Researcher: The target is a carboxypeptidase-like regulatory domain-containing protein from Streptomyces.

Target sequence: MSETGPAPAALLNGVVRNASGAPVADARVFFTESPQPLPDIAVLTDGAGRFTLTVPAPGDYTLACHAELPEGASASGEARVHVVPGPSGSRSAEVWIELRLA

Starting minibinder: GSITFYYYNRKDRLREYTIEPEELEEIDDEDYKYSANVYFPNGTYVTAFIDEDDEVDYLREPDGTKFRYLRRR

This is the structural model for those sequences.
């Protein structure tokens, strides 16, 4: 088996919840560690607390999430994801992030 | 004129990006008037799609994934 072509992209689908298990909208999710440079921008979670990010290559990724909760409380969370080599163009992974008060 | 939008970077800092008129590319699309590549210091980019009101509606990663971002101040 030989390496050919560029590494296939994959999607990382996730959900962000607070400590009570409720979804958190408008939380900022971004990679803090990745095998390669990625755009310097966070994604915002939707009304169901969900987000999608691109994972362009296999490897170890670290996500961080920050949010402002009601009454101005700050919360954050992290998740580590190991993306394995797989079928080209069909890889996806799921991750859950629980926020904790800062 | 120039088109401005706001986003959070990977240090959770609110940033302003201004797309200059020479960066806009007119596109033949039923929903969007222009597109523009938005480059970050590390050489990566996303593509902005600008509507009829000269506002950025969404950003797209090179692989086609769309994001939500802070659209306005």
């Amino acid at each position: 088996m030989s390496e050919t072509g560029p590494a296939p992209a994959a999607l990382l689908n996730g959900v962000v919840r607070n400590a009570s298990g409720a979804p958190v909208a408008d939380a900022r999710v971004f990679f803090t560690e990745s095998p390669q440079p990625l755009p310097d921008i966070a994604v915002l979670t939707d009304g169901a607390g969900r987000f999608t990010l691109t994972v362009p290559a296999p490897g170890d990724y670290t996500l961080a999430c920050h949010a402002e909760l009601p009454e101005g409380a700050s919360a954050s969370g992290e998740a580590r994801v190991h993306v394995v080599p797989g079928p080209s163009g069909s890889r996806s992974a799921e991750v859950w992030i629980e926020l904790r008060l800062a | 004129g120039s088109i401005t939008f706001y986003y959070y970077n990977r240090k959770d800092r609110l940033r302003e990006y201004t797309i200059e008129p020479e960066e806009l590319e007119e596109i033949d699309d039923e929903d969007y008037k222009y597109s523009a590549n938005v480059y970050f210091p590390n050489g990566t980019y996303v593509t902005a799609f600008i509507d009829e009101d000269d506002e950025v509606d969404y950003l797209r990663e090179p692989d086609g994934t769309k994001f939500r971002y802070l659209r306005r101040r």

Modeller: The structures and every effect on binding described here come from computation, not from experiment.

Researcher: What does Tyr7Leu + Asp63Val do? The binder's Tyr7 rests against target Ile41, and its Asp63 against target Ala9 and Thr54.

Modeller: Predicted binding is weaker, so the starting design remains the template. Leu7 still meets Ile41, but Val63 shifts to the target's Pro8 and Pro56, and binder Thr65 loses its hydrogen bond to Thr54. Either mutation could be responsible.

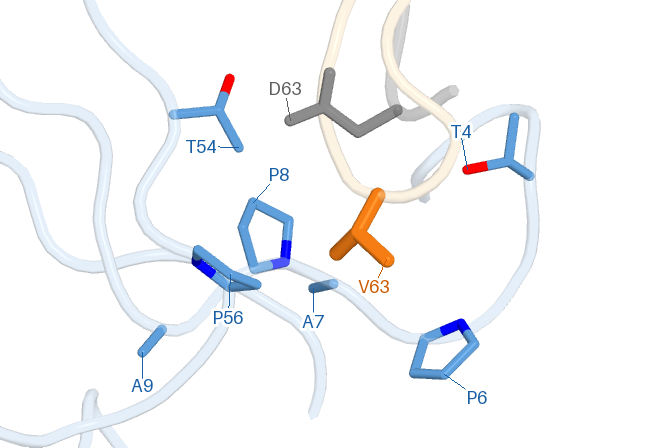
Asp63Val near target Pro8, Ala9, Thr54 and Pro56, with the old side chain gray, the new one orange and target residues blue. Dashes in these pictures mark polar contacts in a single prediction; the text counts only contacts that most of the models share.

Researcher: How about Arg10Lys + Phe40Arg? The binder's loop residue Arg10 touches target Phe30 and Ile41 and forms a salt bridge and backbone hydrogen bond with Asp40. Binder Phe40 covers target Pro39, Asp40 and Ile41.

Modeller: Predicted affinity falls sharply. Lys10 keeps the positive charge but loses both polar links to Asp40 and the contact with Ile41, while Arg40 reaches only Pro39 and Ile41. Together they probably loosen the hold on this target loop.

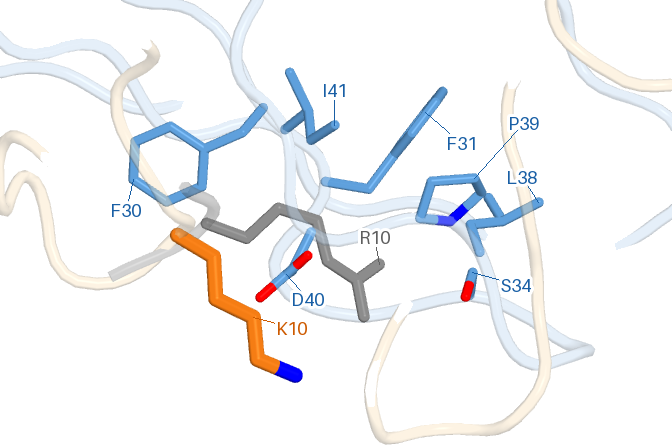
Arg10Lys beside target Phe30, Asp40 and Ile41.

Researcher: And Tyr7Trp + Thr44Ala? Binder Tyr7 contacts target Ile41, and binder Thr44 lies along target Pro37, Leu38 and Pro39.

Modeller: The pair is predicted to be strongly deleterious. Trp7 stays on Ile41, while Ala44 no longer reaches Pro37. The bulkier ring may fit poorly, or alanine may leave a gap; this candidate cannot separate the two.

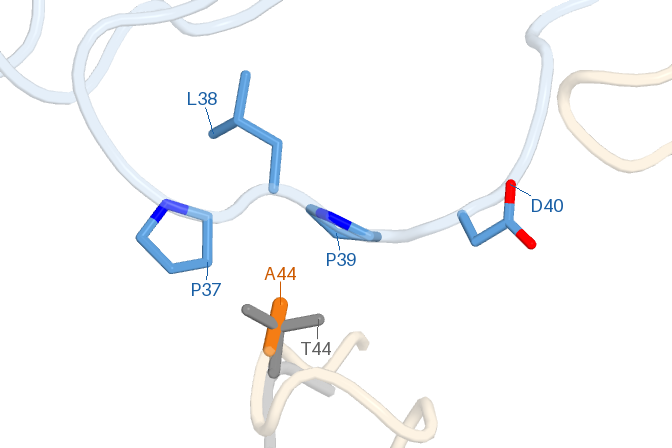
Thr44Ala beside target Pro37, Leu38 and Pro39.

Researcher: What about Asn37Lys, in the binder's third strand, where the asparagine has no lasting contact with the target?

Modeller: It is predicted to be neutral and is not kept. Lys37 also stays clear of the target, which probably explains why the added charge matters little.

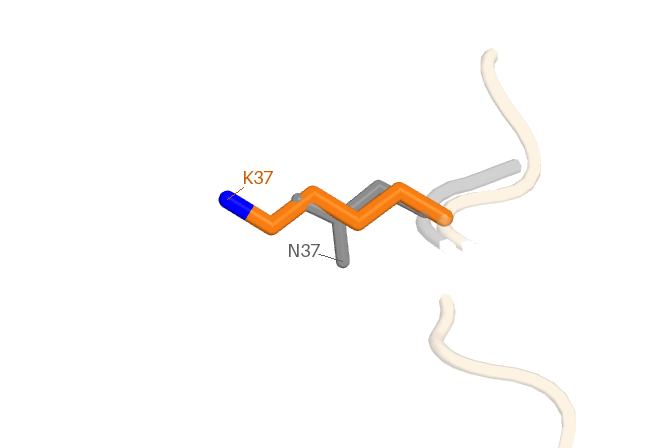
Asn37Lys, with no target residue near enough to draw.

Researcher: What if Arg10His replaces the binder arginine that touches target Phe30 and Ile41 and pairs with Asp40?

Modeller: Predicted affinity barely moves, and the template keeps arginine. His10 gives up the salt bridge but retains the other contacts and adds hydrogen bonds to the target backbone at Phe31, Pro39 and Ile41. Those may compensate, suggesting that a full positive charge is not essential here.

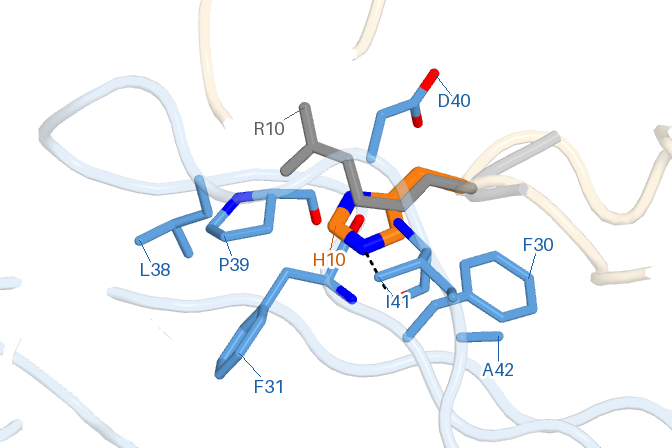
Arg10His among target Phe30, Phe31, Pro39, Asp40 and Ile41.

Researcher: How does Asn9Gln + Phe67Met fare? Binder Asn9 touches target Asp40, and Phe67, in the binder's sixth strand, sits on target Ile41 and Val43.

Modeller: Predicted binding is much weaker. Gln9 gains a hydrogen bond to Asp40, but Met67 leaves the hydrophobic patch for target Thr52, and binder Thr65 loses its bond to Thr54. Losing the ring's nonpolar contacts is a plausible cause, though the longer glutamine may also contribute.

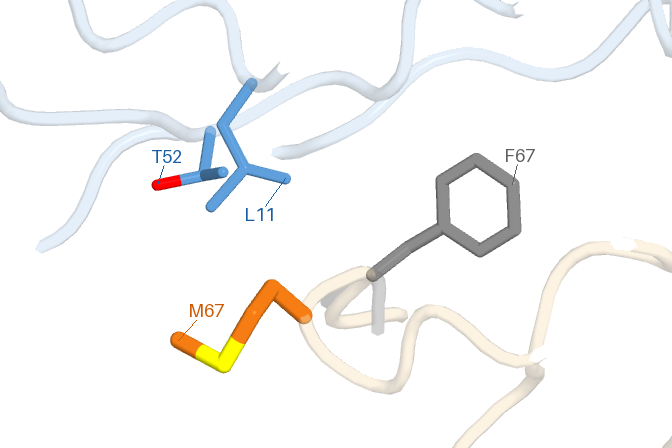
Phe67Met near target Leu11 and Thr52, with the old binder overlaid on the new pose.

Researcher: What happens with Tyr7Asp, at the first-strand binder position that leans on target Ile41?

Modeller: It is predicted to weaken binding greatly. Asp7 still touches Ile41, but a small carboxylate is a poor cover for a hydrophobic side chain, and it may be repelled by target Asp40 nearby. Since the leucine and tryptophan candidates also lost ground, albeit with partner mutations, tyrosine's particular size and shape may matter.

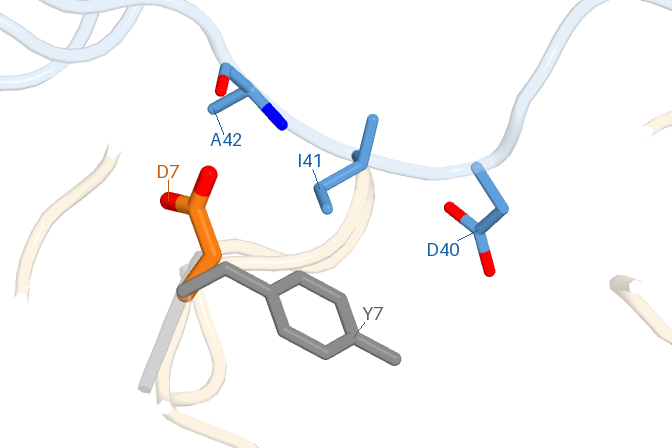
Tyr7Asp beside target Asp40, Ile41 and Ala42.

Researcher: And Asn42Leu? This binder loop asparagine hydrogen-bonds to the backbone of target Leu38.

Modeller: The mutation is predicted to be harmless, but offers no gain and is dropped. Leu42 trades the hydrogen bond for contact with target Pro37, so polar and nonpolar interactions seem to serve about equally here.

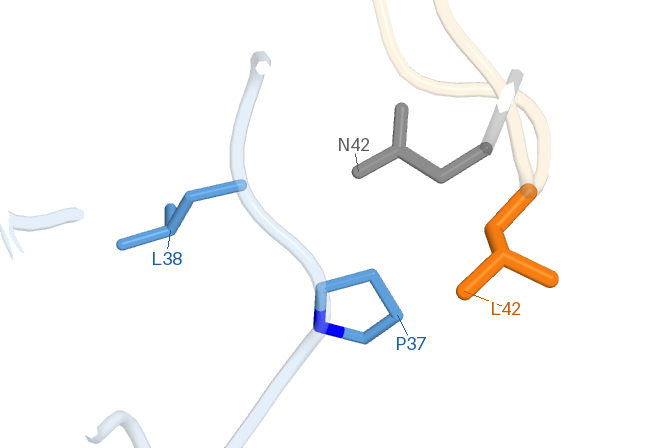
Asn42Leu next to target Pro37 and Leu38.

Researcher: What does Phe40Arg do alone, replacing the third-strand binder ring over target Pro39, Asp40 and Ile41?

Modeller: Predicted affinity falls. Arg40 gains a salt bridge to Asp40, yet binder Asn9 loses contact with that aspartate and binder Arg10 loses its backbone hydrogen bond to it. A flat ring probably suits this surface better than a flexible, charged chain. The drop was larger with Arg10Lys included, suggesting that the lysine carries its own cost.

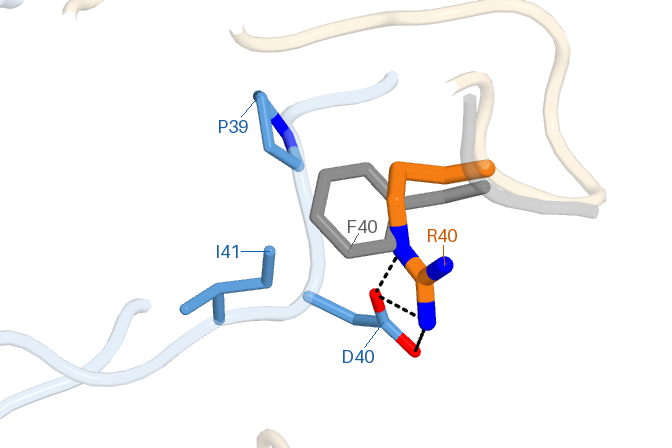
Phe40Arg against target Pro39, Asp40 and Ile41.

Researcher: What about Glu61Asp, shortening the fifth-strand binder residue that hydrogen-bonds to target Thr54?

Modeller: Predicted binding is stronger, and this candidate becomes the template. Asp61 only grazes target Pro39 and Thr54. However, binder Asp63 now meets target Pro56, and binder Thr65 contacts Leu53 and bonds to the Thr54 backbone. The shorter side chain may let these neighbors settle closer, outweighing its own lost bond and a lost backbone bond between binder Arg68 and target Leu44.

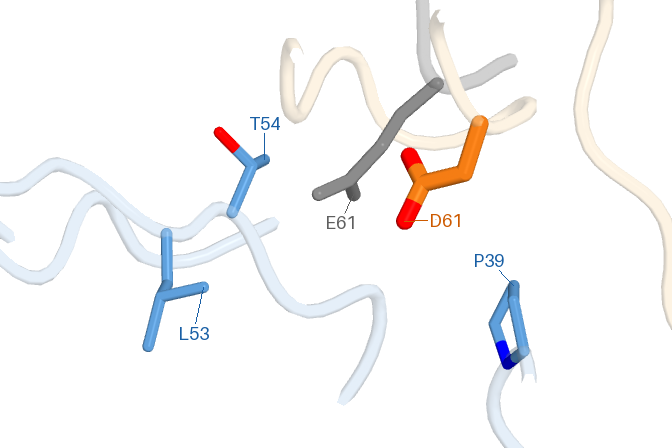
Glu61Asp near target Pro39, Leu53 and Thr54.

Researcher: On that template, what does Asn9Met do? The asparagine, in the binder's first strand, sits against target Asp40.

Modeller: It is predicted to be very harmful. Met9 merely brushes Asp40 and Ala42. Binder Arg10 loses Ile41, and binder Asp12 loses both its salt bridge to target Arg28 and its contact with His66. A longer side chain may displace this stretch of the binder, which would also fit the earlier glutamine candidate.

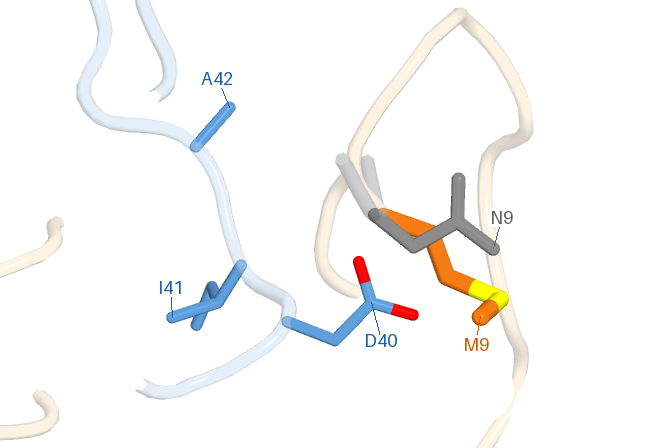
Asn9Met near target Asp40, Ile41 and Ala42.

Researcher: How about Glu52Lys + Lys66Glu? The binder's Glu52 is in a loop with no persistent target contact, and its Lys66 only skims target Val43.

Modeller: The pair is predicted to be beneficial, and both mutations join Asp61 in the template. Neither residue gains a contact, and binder Arg68 actually loses its links to target Asp26, Leu44 and Thr45. The contacts do not explain the improvement, and neither mutation can be credited alone.

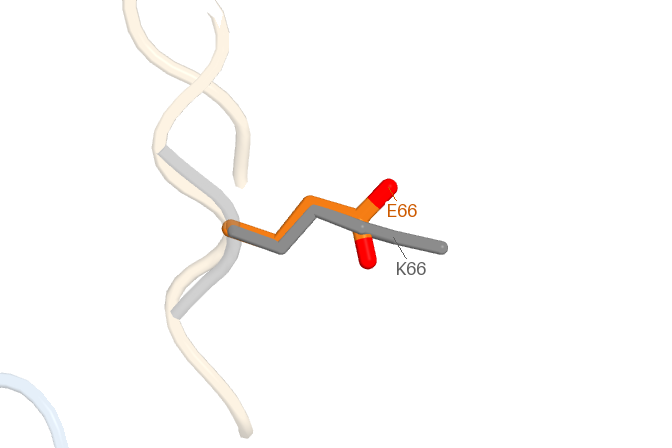
Lys66Glu, with no target residue close enough to show.

Researcher: What does Arg10Glu do? It reverses the charge of the binder residue that contacts target Phe30 and Ile41 and forms a salt bridge with Asp40.

Modeller: Predicted affinity drops steeply. Glu10 keeps the backbone hydrogen bond but loses Ile41 and puts a negative charge beside Asp40. Histidine managed without the salt bridge, so repulsion and the lost contact are likelier causes than the missing bridge alone.

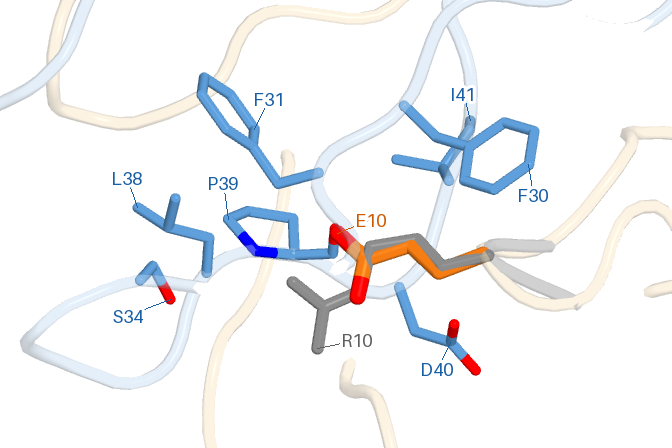
Arg10Glu close to target Phe30, Asp40 and Ile41.

Researcher: And Phe40Trp, enlarging the binder's ring over target Pro39, Asp40 and Ile41?

Modeller: Predicted binding is essentially unchanged, so phenylalanine stays. Trp40 covers the same residues. There seems to be room for a larger aromatic group, but no reward for it.

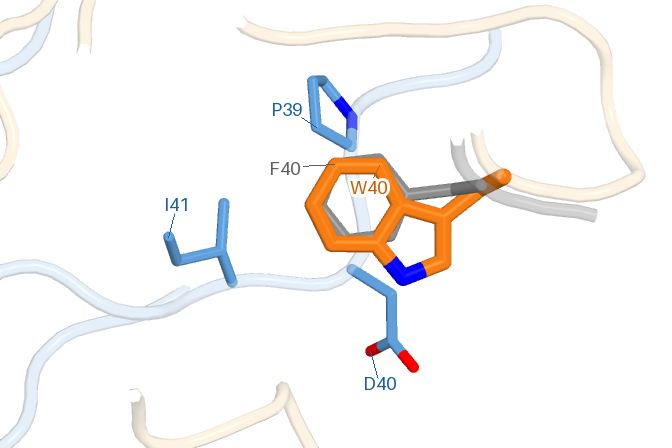
Phe40Trp over target Pro39, Asp40 and Ile41.

Researcher: What about Phe67Asn? In the current template, binder Phe67 lies across target Ile41, Ala42 and Val43.

Modeller: That is predicted to weaken binding. Asn67 leaves this patch, hydrogen-bonding to target Thr52 and Thr54 and touching Leu53. The contacts that binder Asp63 and Thr65 gained with Glu61Asp also disappear. The new polar bonds apparently cannot make up for these losses.

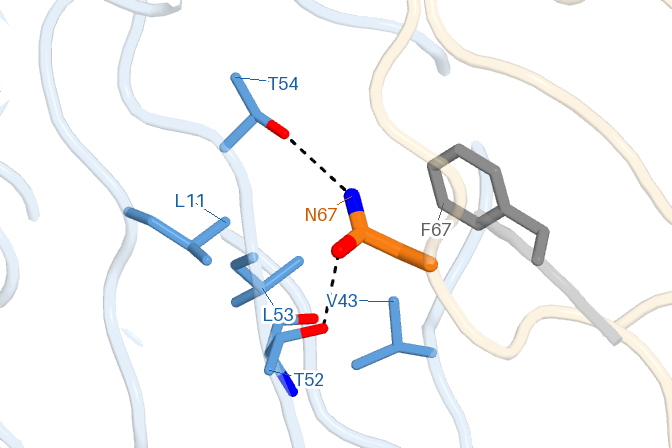
Phe67Asn near target Val43, Thr52, Leu53 and Thr54, with the old binder superimposed on the new pose.

Researcher: How does Asp63Asn fare, in the binder loop that meets target Thr54 and Pro56?

Modeller: It is predicted to be neutral, and the template keeps aspartate. Asn63 has nearly the same shape and makes the same contacts, so the negative charge seems unimportant here.

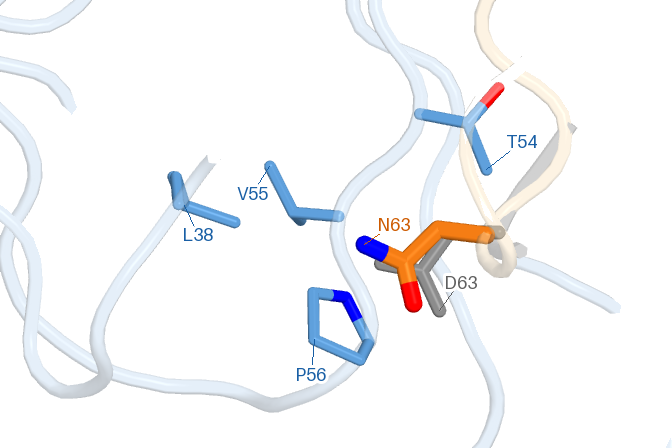
Asp63Asn beside target Thr54 and Pro56.

Researcher: What happens with Leu59Ile + Phe67Ser? Binder Leu59 lightly brushes target Ile41, while Phe67 spans Ile41, Ala42 and Val43.

Modeller: Predicted binding is far weaker. Neither new residue holds a contact with the target, and binder Asp63 and Thr65 again lose their gains around Leu53, Thr54 and Pro56. Every replacement of Phe67 has left the hydrophobic patch, which points to the missing ring, although Ile59 may share the blame.

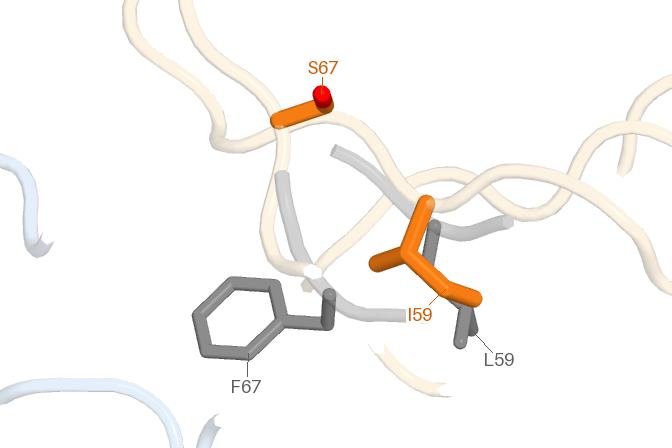
Leu59Ile + Phe67Ser, with the old binder overlaid on the new pose and no target residue near enough to draw.

Researcher: And Phe40Tyr, adding a hydroxyl to the binder ring that covers target Pro39, Asp40 and Ile41?

Modeller: Predicted affinity holds about level, and the mutation is not kept. Tyr40 retains Pro39 and Asp40 but loses Ile41. With tryptophan also tolerated and arginine disfavored, aromatic character appears to matter more than the exact contacts.

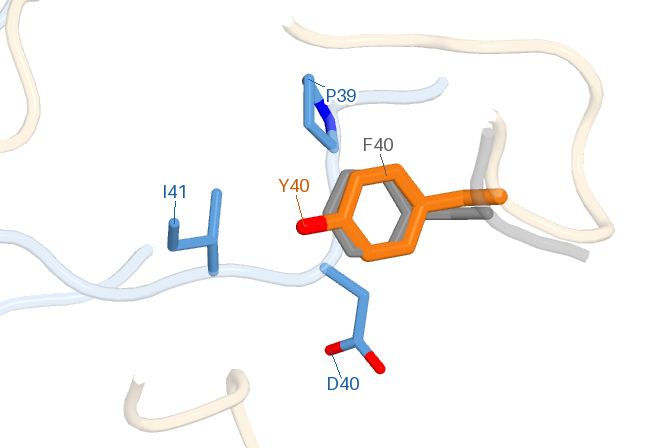
Phe40Tyr beside target Pro39, Asp40 and Ile41.

Researcher: Which design is best overall?

Modeller: The template carrying Glu52Lys + Glu61Asp + Lys66Glu. Its predicted binding is far stronger than that of the starting design, and its interface is modelled with confidence.

Final sequence: GSITFYYYNRKDRLREYTIEPEELEEIDDEDYKYSANVYFPNGTYVTAFIDKDDEVDYLRDPDGTEFRYLRRR

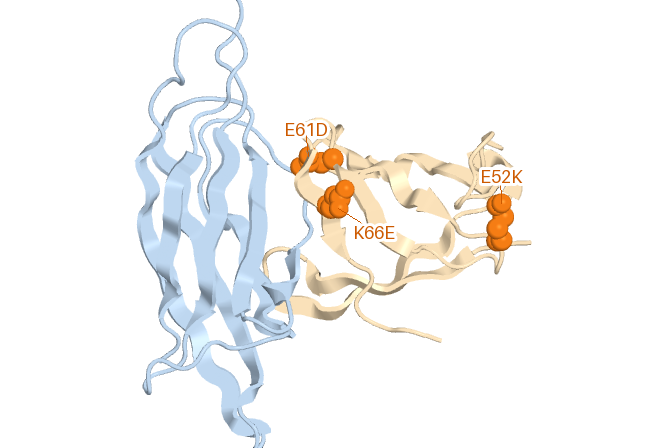
The whole final complex, with the target pale blue, the binder pale orange and side chains that differ from the start as orange spheres.

Researcher: What does this target want from a binder?

Modeller: The predictions favor a close fit around the target loop from Pro37 to Ala42. On the binder, that means tyrosine at 7 against Ile41, an aromatic ring at 40 over Pro39, and phenylalanine at 67 across Ile41, Ala42 and Val43. Beside target Asp40, they favor compact asparagine at binder position 9 and arginine or histidine at 10.

The best model also has binder Tyr8 bonded backbone to backbone with target Ala42, Asp12 paired with target Arg28, and Thr44 and Val46 against target Pro39, though none of these was varied alone. Near target Thr54, the shorter aspartate is preferred at binder position 61, apparently letting positions 63 and 65 nestle in. Lys52 and Glu66 are favored as a pair, for unclear reasons, while binder positions 37, 42 and 63 tolerate the single mutations tried.

The predictions argue against acidic residues at binder positions 7 and 10, longer side chains at 9, and giving up the rings at 40 or 67, even in exchange for a new salt bridge or hydrogen bond.